# Fitting a nanobody to an archaeal EVE domain

A glutamate sits on a strand at the surface of our target, an EVE domain-containing protein from Archaea, directly after a lysine and an arginine. The site around it also takes in neighbouring strands and an acidic helical face. Our binder is a nanobody, and each candidate is built on the best design so far, called the template. All structures and effects here come from computation, and none from experiment.

Target sequence: MSEDQNYGYILRLSTEDWRDQVYELKKYYSGVMRGWKRETPILLAMKTDAGDSFIGYGVVGKVEHLWELPPEEEAYCRENNWKCALTFKALNRFERPYPIKESLLAEDPRKGSFLHAARLTEDQVDAILDAAEEYQEKTENP

Starting nanobody: QVQLQESGGGLVQAGGSLRLSCAASGSTGIPNVMGWYRQAPGKQREFVAISLKKRFFLAGSVKGRFTISRDNAKNTVYLQMNSLEPEDTAVYYCNVDVGYEEYWGQGTQVTVSA

Predicted structure:
């Protein structure tokens, strides 16, 4: 099985400002190098009122190293210790954050920051996305 | 070279349906990604639906109303658009990834009248 085929990743967002930036720009600036590739599914996660949760997903369309970015954007990345930009060709936000503790990762020993840039198999991505969609259809708490 | 032929657009009343198709021709093999984007006047182009391997991804705004399907024998992707709303009015673009190359169609206009 090829390492770079059909793998997905979890990418965490530490603040609401970074979340809003991702959805406004359709872009995630990564401080971690993973050999990022086009056509890679990304599960976006952050701490929410419902606990640590998946808040949406994207599919990478473009990967830009710092030297490929406009000078102002490169400086912005350097200021934040980011090493590359991932531009999404598909990006959705869940209306109802899907708690990680309710996912197939509930028993995973990796928690919080240890899930950042964690690799997921294609089957794990598919299962989490299917479950997240089902979670959107259920009656939620007020 | 890869060429994309889009069809199926047009004018329809709200609540109506349209089916878009996009056939990829040339020495493509089976494309990695095929899908649809749209651009309304004064807005940025946005994702509508893509096919990646066995999985389909649809934008939240069209889920439940639009269906994407794919015929790999014909290298053709379809977008079935039901329950159309005026807000769906846009130019719809086919998008195809083959290897490391990305291809865009010329676009087909969809206009949904109240």
């Amino acid at each position: 099985m090829s390492e770079d085929q059909n793998y997905g990743y979890i990418l965490r967002l530490s603040t609401e400002d970074w979340r809003d930036q991702v959805y406004e720009l359709k872009k995630y600036y990564s401080g971690v190098m993973r050999g990022w590739k086009r056509e890679t599914p990304i599960l976006l996660a952050m701490k929410t009122d419902a606990g640590d949760s998946f808040i949406g997903y994207g599919v990478v369309g473009k990967v830009e190293h710092l030297w490929e970015l406009p000078p102002e954007e490169e400086a912005y990345c350097r200021e934040n210790n980011w090493k590359c930009a991932l531009t999404f060709k598909a990006l959705n936000r869940f209306e109802r954050p899907y708690p990680i503790k309710e996912s197939l990762l509930a028993e995973d020993p990796r928690k919080g920051s240890f899930l950042h840039a964690a690799r997921l198999t294609e089957d794990q991505v598919d299962a989490i996305l299917d479950a997240a969609e089902e979670y959107q259809e259920k009656t939620e708490n007020p | 070279q890869v060429q994309l032929q889009e069809s199926g657009g047009g004018l329809v009343q709200a609540g109506g349906s349209l089916r878009l198709s996009c056939a990829a021709s040339g020495s493509t093999g089976i494309p990695n990604v095929m899908g649809w984007y749209r651009q309304a006047p004064g807005k940025q182009r946005e994702f509508v639906a893509i096919s990646l391997k066995k999985r389909f991804f649809l934008a939240g705004s069209v889920k439940g109303r639009f269906t994407i399907s794919r015929d790999n024998a014909k290298n053709t992707v379809y977008l079935q658009m039901n329950s159309l709303e005026p807000e769906d009015t846009a130019v719809y673009y086919c998008n195809v990834d083959v290897g490391y190359e990305e291809y865009w169609g010329q676009g087909t206009q969809v206009t949904v009248s109240a």

Residues are numbered sequentially along each chain, not by an antibody scheme.

## 1. What do N32T and R55S do together?

N32T with R55S comes out far behind in the prediction. In the template, Asn32 in CDR1 hydrogen-bonds to the target's Glu39, while Arg55 in CDR2 lies against target Leu129 and forms a salt bridge with Asp130. Serine has neither that reach nor that charge, but the candidate cannot be placed reliably, and either change could be responsible.

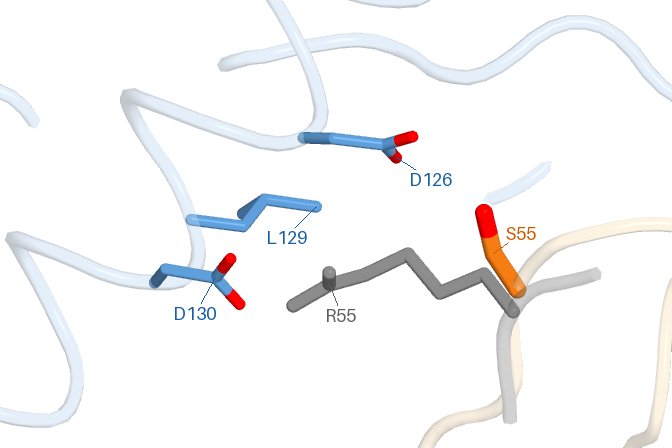
R55S, overlaid on the earlier design's pose, near Asp126, Leu129 and Asp130, with the old side chain gray, the new one orange and target residues blue. In every panel, a dashed line is a polar contact in that particular model; a bond that most other predictions lack is treated as absent in the text.

## 2. How do F57D and L58H fare in CDR2?

Predicted affinity falls sharply with F57D and L58H. The binder's Phe57 rests on the target's Tyr57, Val59 and Leu129, whereas aspartate offers only a hydrogen bond to target Asn92. His58 keeps leucine's backbone bond to Asn92, so the likelier problem is putting a charge on a hydrophobic patch.

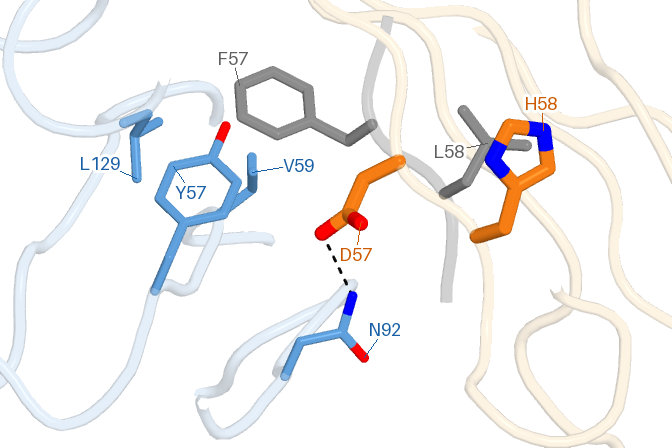
F57D and L58H with target Tyr57, Val59, Asn92 and Leu129.

## 3. What about G29Y, K53R and E101A?

G29Y, K53R and E101A, one in each CDR, leave the modelled interaction about the same, so the template stays. Like the lysine, Arg53 touches target Asn6, and it adds a hydrogen bond there and a salt bridge to Glu122. Binder position 29 has no lasting contact either way, and 101 only grazes target Arg38.

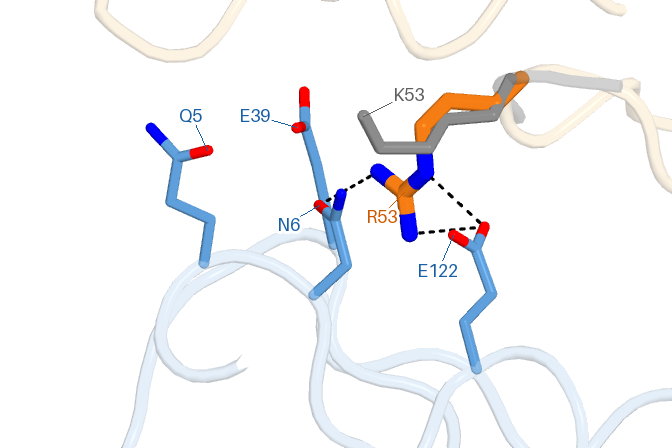
K53R with target Asn6, Glu39 and Glu122.

## 4. What happens with N32A and V33I in CDR1?

N32A with V33I is predicted to stabilize the complex and becomes the template. Both positions still lean on the target's Glu39, although alanine gives up asparagine's hydrogen bond. The binder's Asp97 and Gly99 now meet Glu39 too. A smaller side chain beside a larger one may let the loops settle better, though neither change can be credited alone.

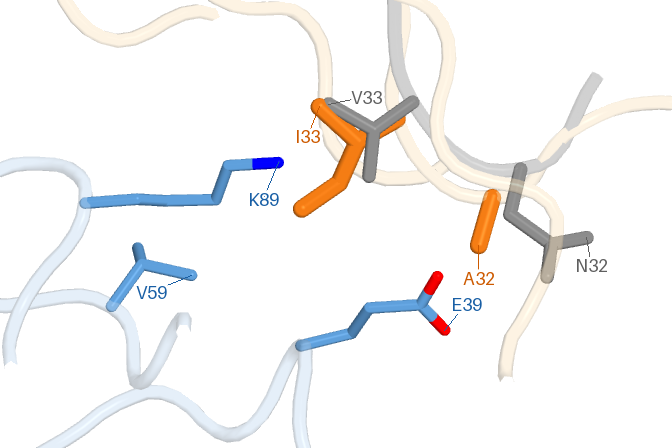
N32A and V33I with target Glu39, Val59 and Lys89.

## 5. Where do K53R and R55Y lead?

With K53R and R55Y, the modelled interaction gets much weaker, and no trustworthy pose emerges. The template's Lys53 pairs with target Glu122, and its Arg55 with both Asp126 and Asp130. Arginine preserves the charge at 53, but tyrosine removes it at 55. Together with candidate 1, this suggests the acidic helix needs a positive partner at 55.

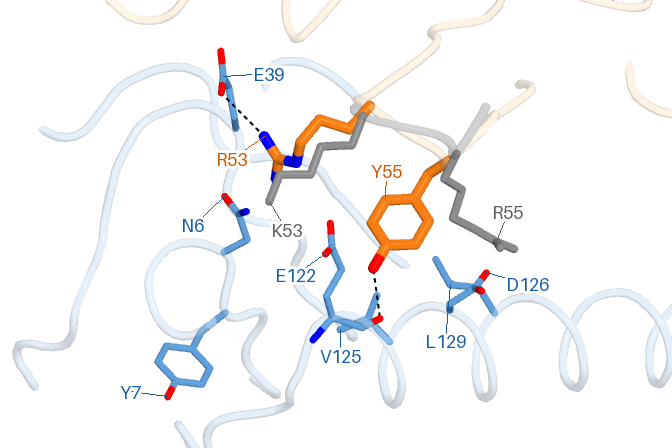
K53R and R55Y with target Glu122, Asp126 and Leu129.

## 6. What does K53R do alone?

K53R is predicted to be harmless, but no improvement, and is set aside. The side chain shifts from target Tyr7 to Asn6 while keeping its salt bridge to Glu122. That points to R55Y as the main cause of the previous drop.

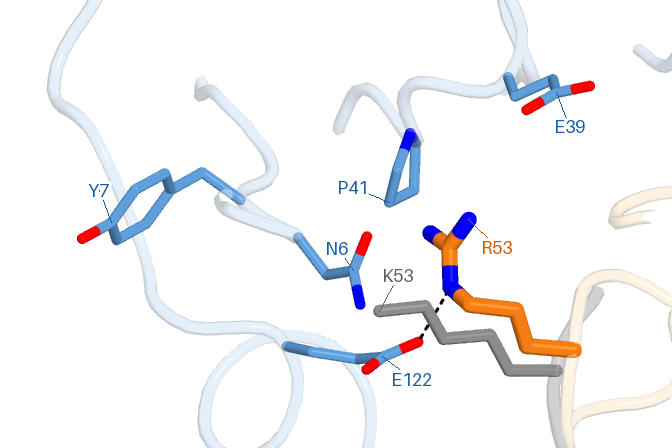
K53R with target Asn6, Tyr7 and Glu122.

## 7. How does the site respond to L52F and F56T?

L52F with F56T comes out level with the template, which stays. Leu52 touches only the target's Pro41, whereas phenylalanine also covers Glu39 and Val59. Thr56 makes a backbone hydrogen bond to target Asn92, where Phe56 had no steady contact. Losses may offset these gains, as the binder's Tyr37 leaves target Lys89 and its Ile50 leaves Val59.

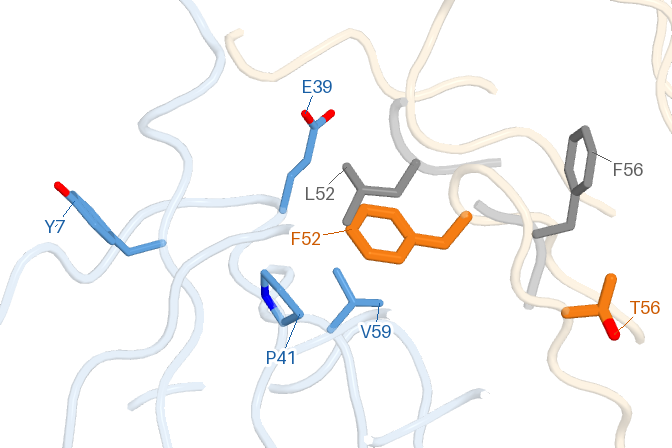
L52F and F56T with target Glu39, Pro41 and Val59.

## 8. Does E101D matter in CDR3?

Predicted affinity holds steady with E101D, and the change is not kept. Both acids merely brush the target's Arg38, so shortening the side chain has little to disturb.

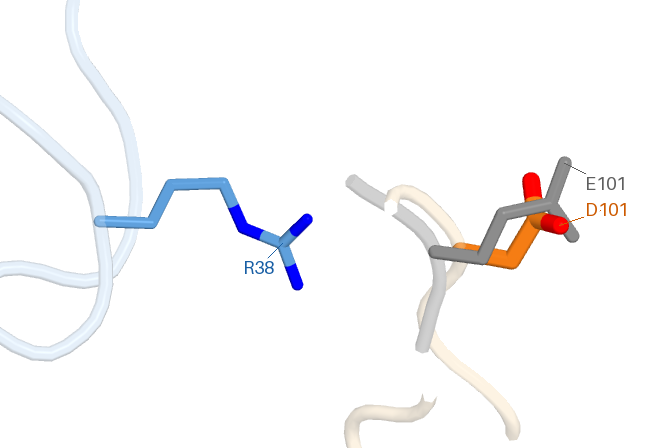
E101D with target Arg38.

## 9. What comes of A32L, I50F and E102K?

A32L, I50F and E102K are predicted to destabilize the complex severely, leaving its arrangement uncertain. Larger side chains might crowd target Glu39 at binder position 32, or Val59 and Ala90 at position 50. Meanwhile, lysine replaces an acid that pairs with the target's Arg38 and Lys89, inviting repulsion. These explanations cannot be separated.

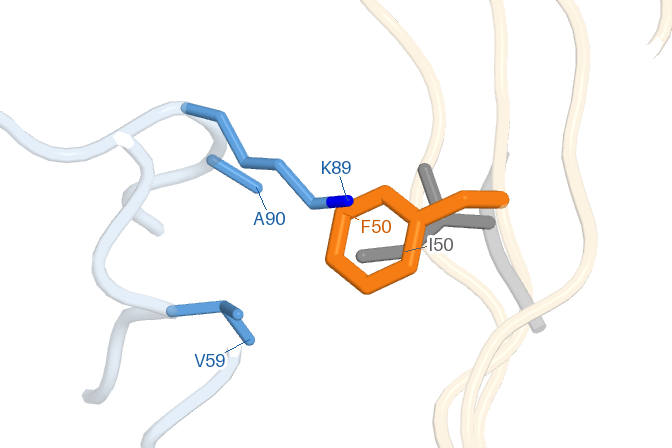
I50F with target Val59, Lys89 and Ala90.

## 10. And L52F paired with K53R?

L52F with K53R makes no real difference to predicted affinity, so the template stands. Phe52 again spreads from target Pro41 onto Glu39 and Val59, and Arg53 retains the Glu122 salt bridge. The binder's Lys54 picks up target Asp130, but its Tyr37 loses a hydrogen bond to the backbone of Lys89.

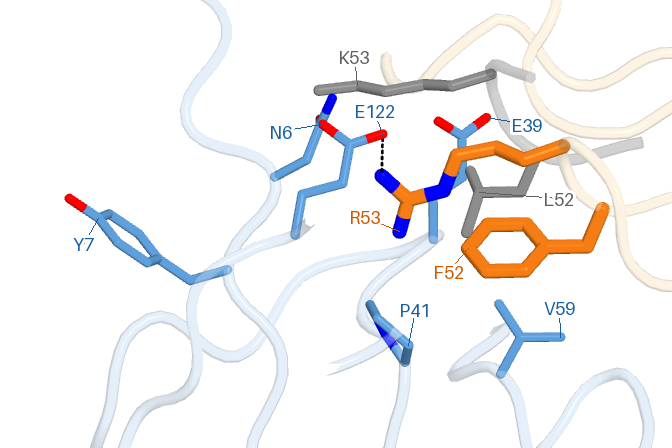
L52F and K53R with target Glu39, Pro41, Val59 and Glu122.

## 11. What if L52F, K53R and F56T are combined?

Together, L52F, K53R and F56T come out ahead in the prediction, and all three enter the template. Phe52 widens leucine's footprint on the target strands, Arg53 rests on target Glu122 and keeps that salt bridge, and Thr56 adds the backbone bond to Asn92. The binder's Ile33 also reaches target Val59. Neither earlier pair helped, so the benefit seems to depend on the combination.

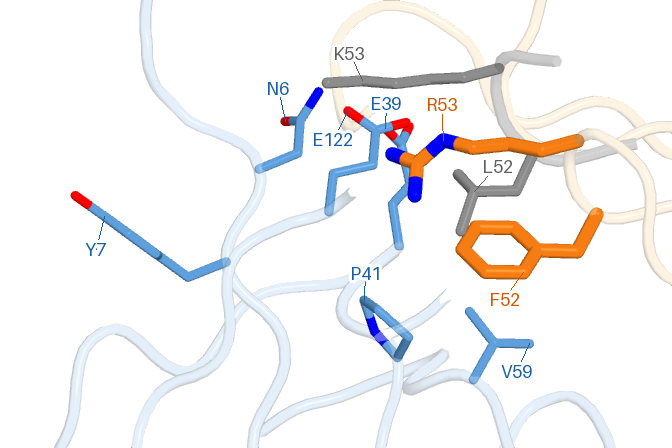
L52F and K53R with target Glu39, Pro41, Val59 and Glu122.

## 12. How do A32N, I33V and E101A compare?

Predicted affinity falls with A32N, I33V and E101A, which return CDR1 to its starting sequence. Asn32 regains its hydrogen bond to target Glu39, but Val33 misses Val59, which isoleucine touches. The binder's Asp97 also loses its salt bridge to target Lys89. Since position 101 hardly engages the target, the CDR1 pair is the likelier cause, in line with candidate 4.

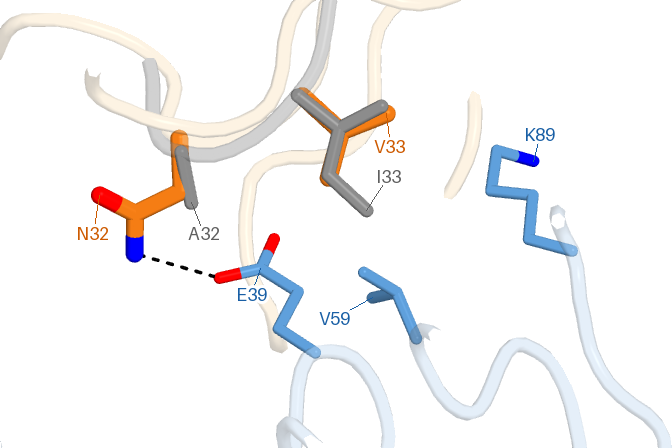
A32N and I33V with target Glu39, Val59 and Lys89.

## 13. What is the effect of A32K and Y100G?

A32K with Y100G finishes about even in the prediction and is not adopted. In CDR3, Tyr100 lies along the target's Lys37, Arg38 and Glu39 and makes hydrogen bonds there, nearly all of which glycine gives up. Lys32 stays against Glu39 and adds a salt bridge to target Glu122, which may compensate.

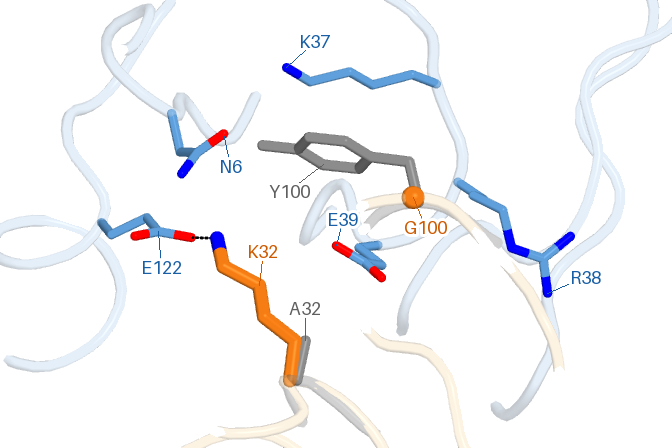
A32K and Y100G with target Lys37, Arg38, Glu39 and Glu122.

## 14. What do T28V and Y100L bring?

T28V with Y100L is predicted to be harmful. Binder position 28 has no regular contact before or after. Leu100 replaces tyrosine's broad contact with a backbone hydrogen bond to target Arg38. That loss plausibly explains the drop, with no new salt bridge to offset it this time.

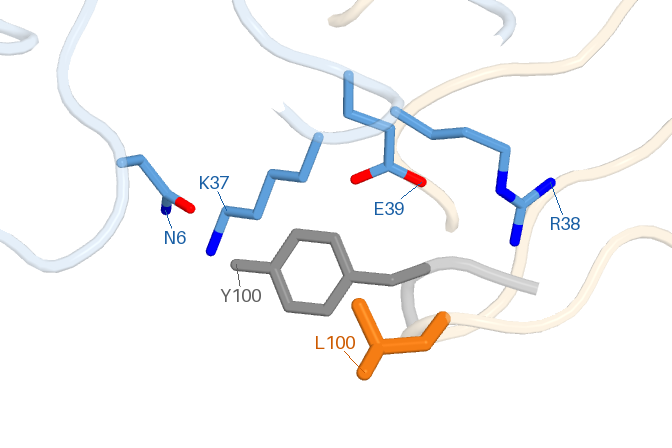
Y100L with target Lys37, Arg38 and Glu39.

## 15. How does CDR3 take Y100V and E102W?

The modelled interaction gets far weaker with Y100V and E102W. Val100 and Trp102 only skim the target, so the tyrosine's contacts disappear along with Glu102's salt bridges to target Arg38 and Lys89. The binder's Asp97 lets go of Lys89 as well. Uncharged side chains seem a poor match for this basic patch, though the two changes share the suspicion.

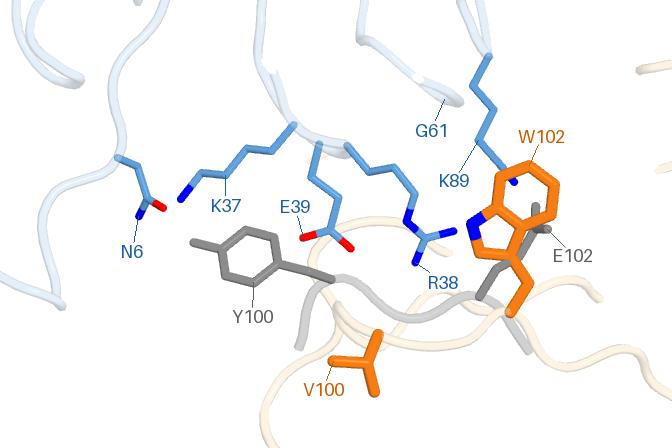
Y100V and E102W with target Lys37, Arg38, Glu39 and Lys89.

## 16. What does R53Y do?

R53Y leaves predicted affinity essentially unchanged, and arginine stays. Tyrosine trades the salt bridge with target Glu122 for a hydrogen bond to Asn6. Position 53 apparently can do without its positive charge.

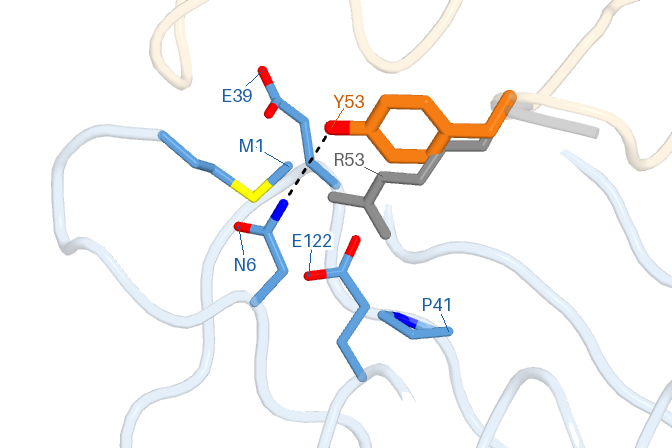
R53Y with target Asn6 and Glu122.

## 17. What follows from R53K, F57H and D97N?

R53K, F57H and D97N come out far behind in the prediction, with no dependable binding pose. Lysine keeps the charge facing target Glu122, making the other two changes more suspect. Histidine is smaller and more polar than Phe57, which spans the target's Tyr57 to Val59 and Ala90 to Asn92. Asparagine removes the charge that pairs Asp97 with target Arg38 and Lys89.

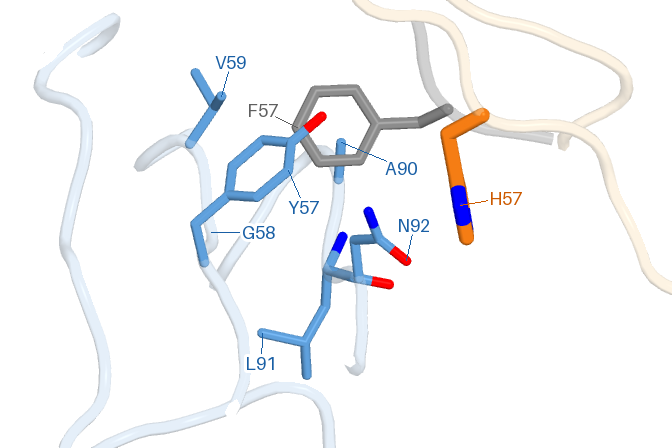
F57H with target Tyr57, Val59, Ala90, Leu91 and Asn92.

## 18. What does G99R do in CDR3?

G99R is predicted to be helpful and becomes the template. Glycine and arginine alike make only glancing contact with the target's Glu39, so the contacts don't explain the gain. A positive charge near that acid, or a less flexible loop, might contribute.

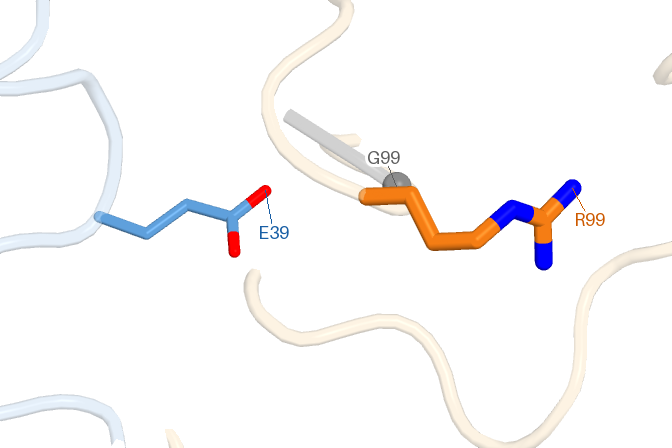
G99R with target Glu39.

## What does this target want from a binder?

The best design is candidate 18, carrying N32A, V33I, L52F, K53R, F56T and G99R. It comes out far ahead of the start in the prediction, and its interface is modelled with confidence.

Final nanobody: QVQLQESGGGLVQAGGSLRLSCAASGSTGIPAIMGWYRQAPGKQREFVAISFRKRTFLAGSVKGRFTISRDNAKNTVYLQMNSLEPEDTAVYYCNVDVRYEEYWGQGTQVTVSA

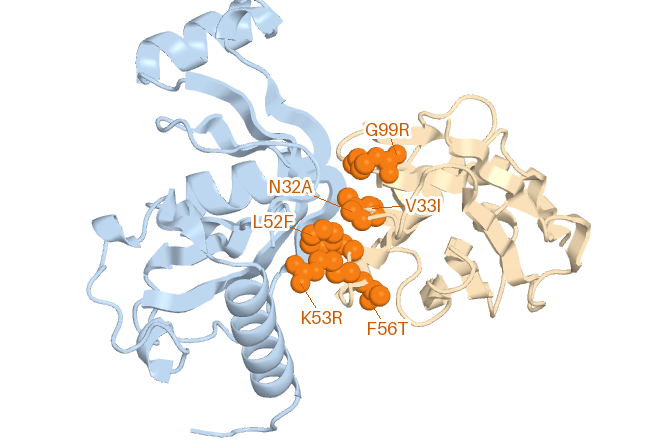
The final complex, with the target pale blue, the binder pale orange and side chains that differ from the start as orange spheres.

The predictions favor a hydrophobic centre on the target's strands. The binder's Phe57 covers target Tyr57, Val59 and Ala90, with Ile50 nearby, while Ala32, Ile33 and Phe52 gather at target Glu39. Phe52 helps only when combined with Arg53 and Thr56, whose backbone bonds to target Asn92.

Around that centre, they favor complementary charges. The binder's Lys54 and Arg55 face the acidic helix, and its Asp97 and Glu102 face target Arg38 and Lys89. In CDR3, Tyr100 lies along target Lys37 to Glu39, and arginine is preferred to glycine at 99. Binder positions 53 and 101 are more forgiving.

The changes to avoid are a polar residue at binder position 57, loss of the charge at 55, 97 or 102, and an aliphatic replacement for Tyr100. Each appears only alongside other changes, so these warnings are inferences from the predictions.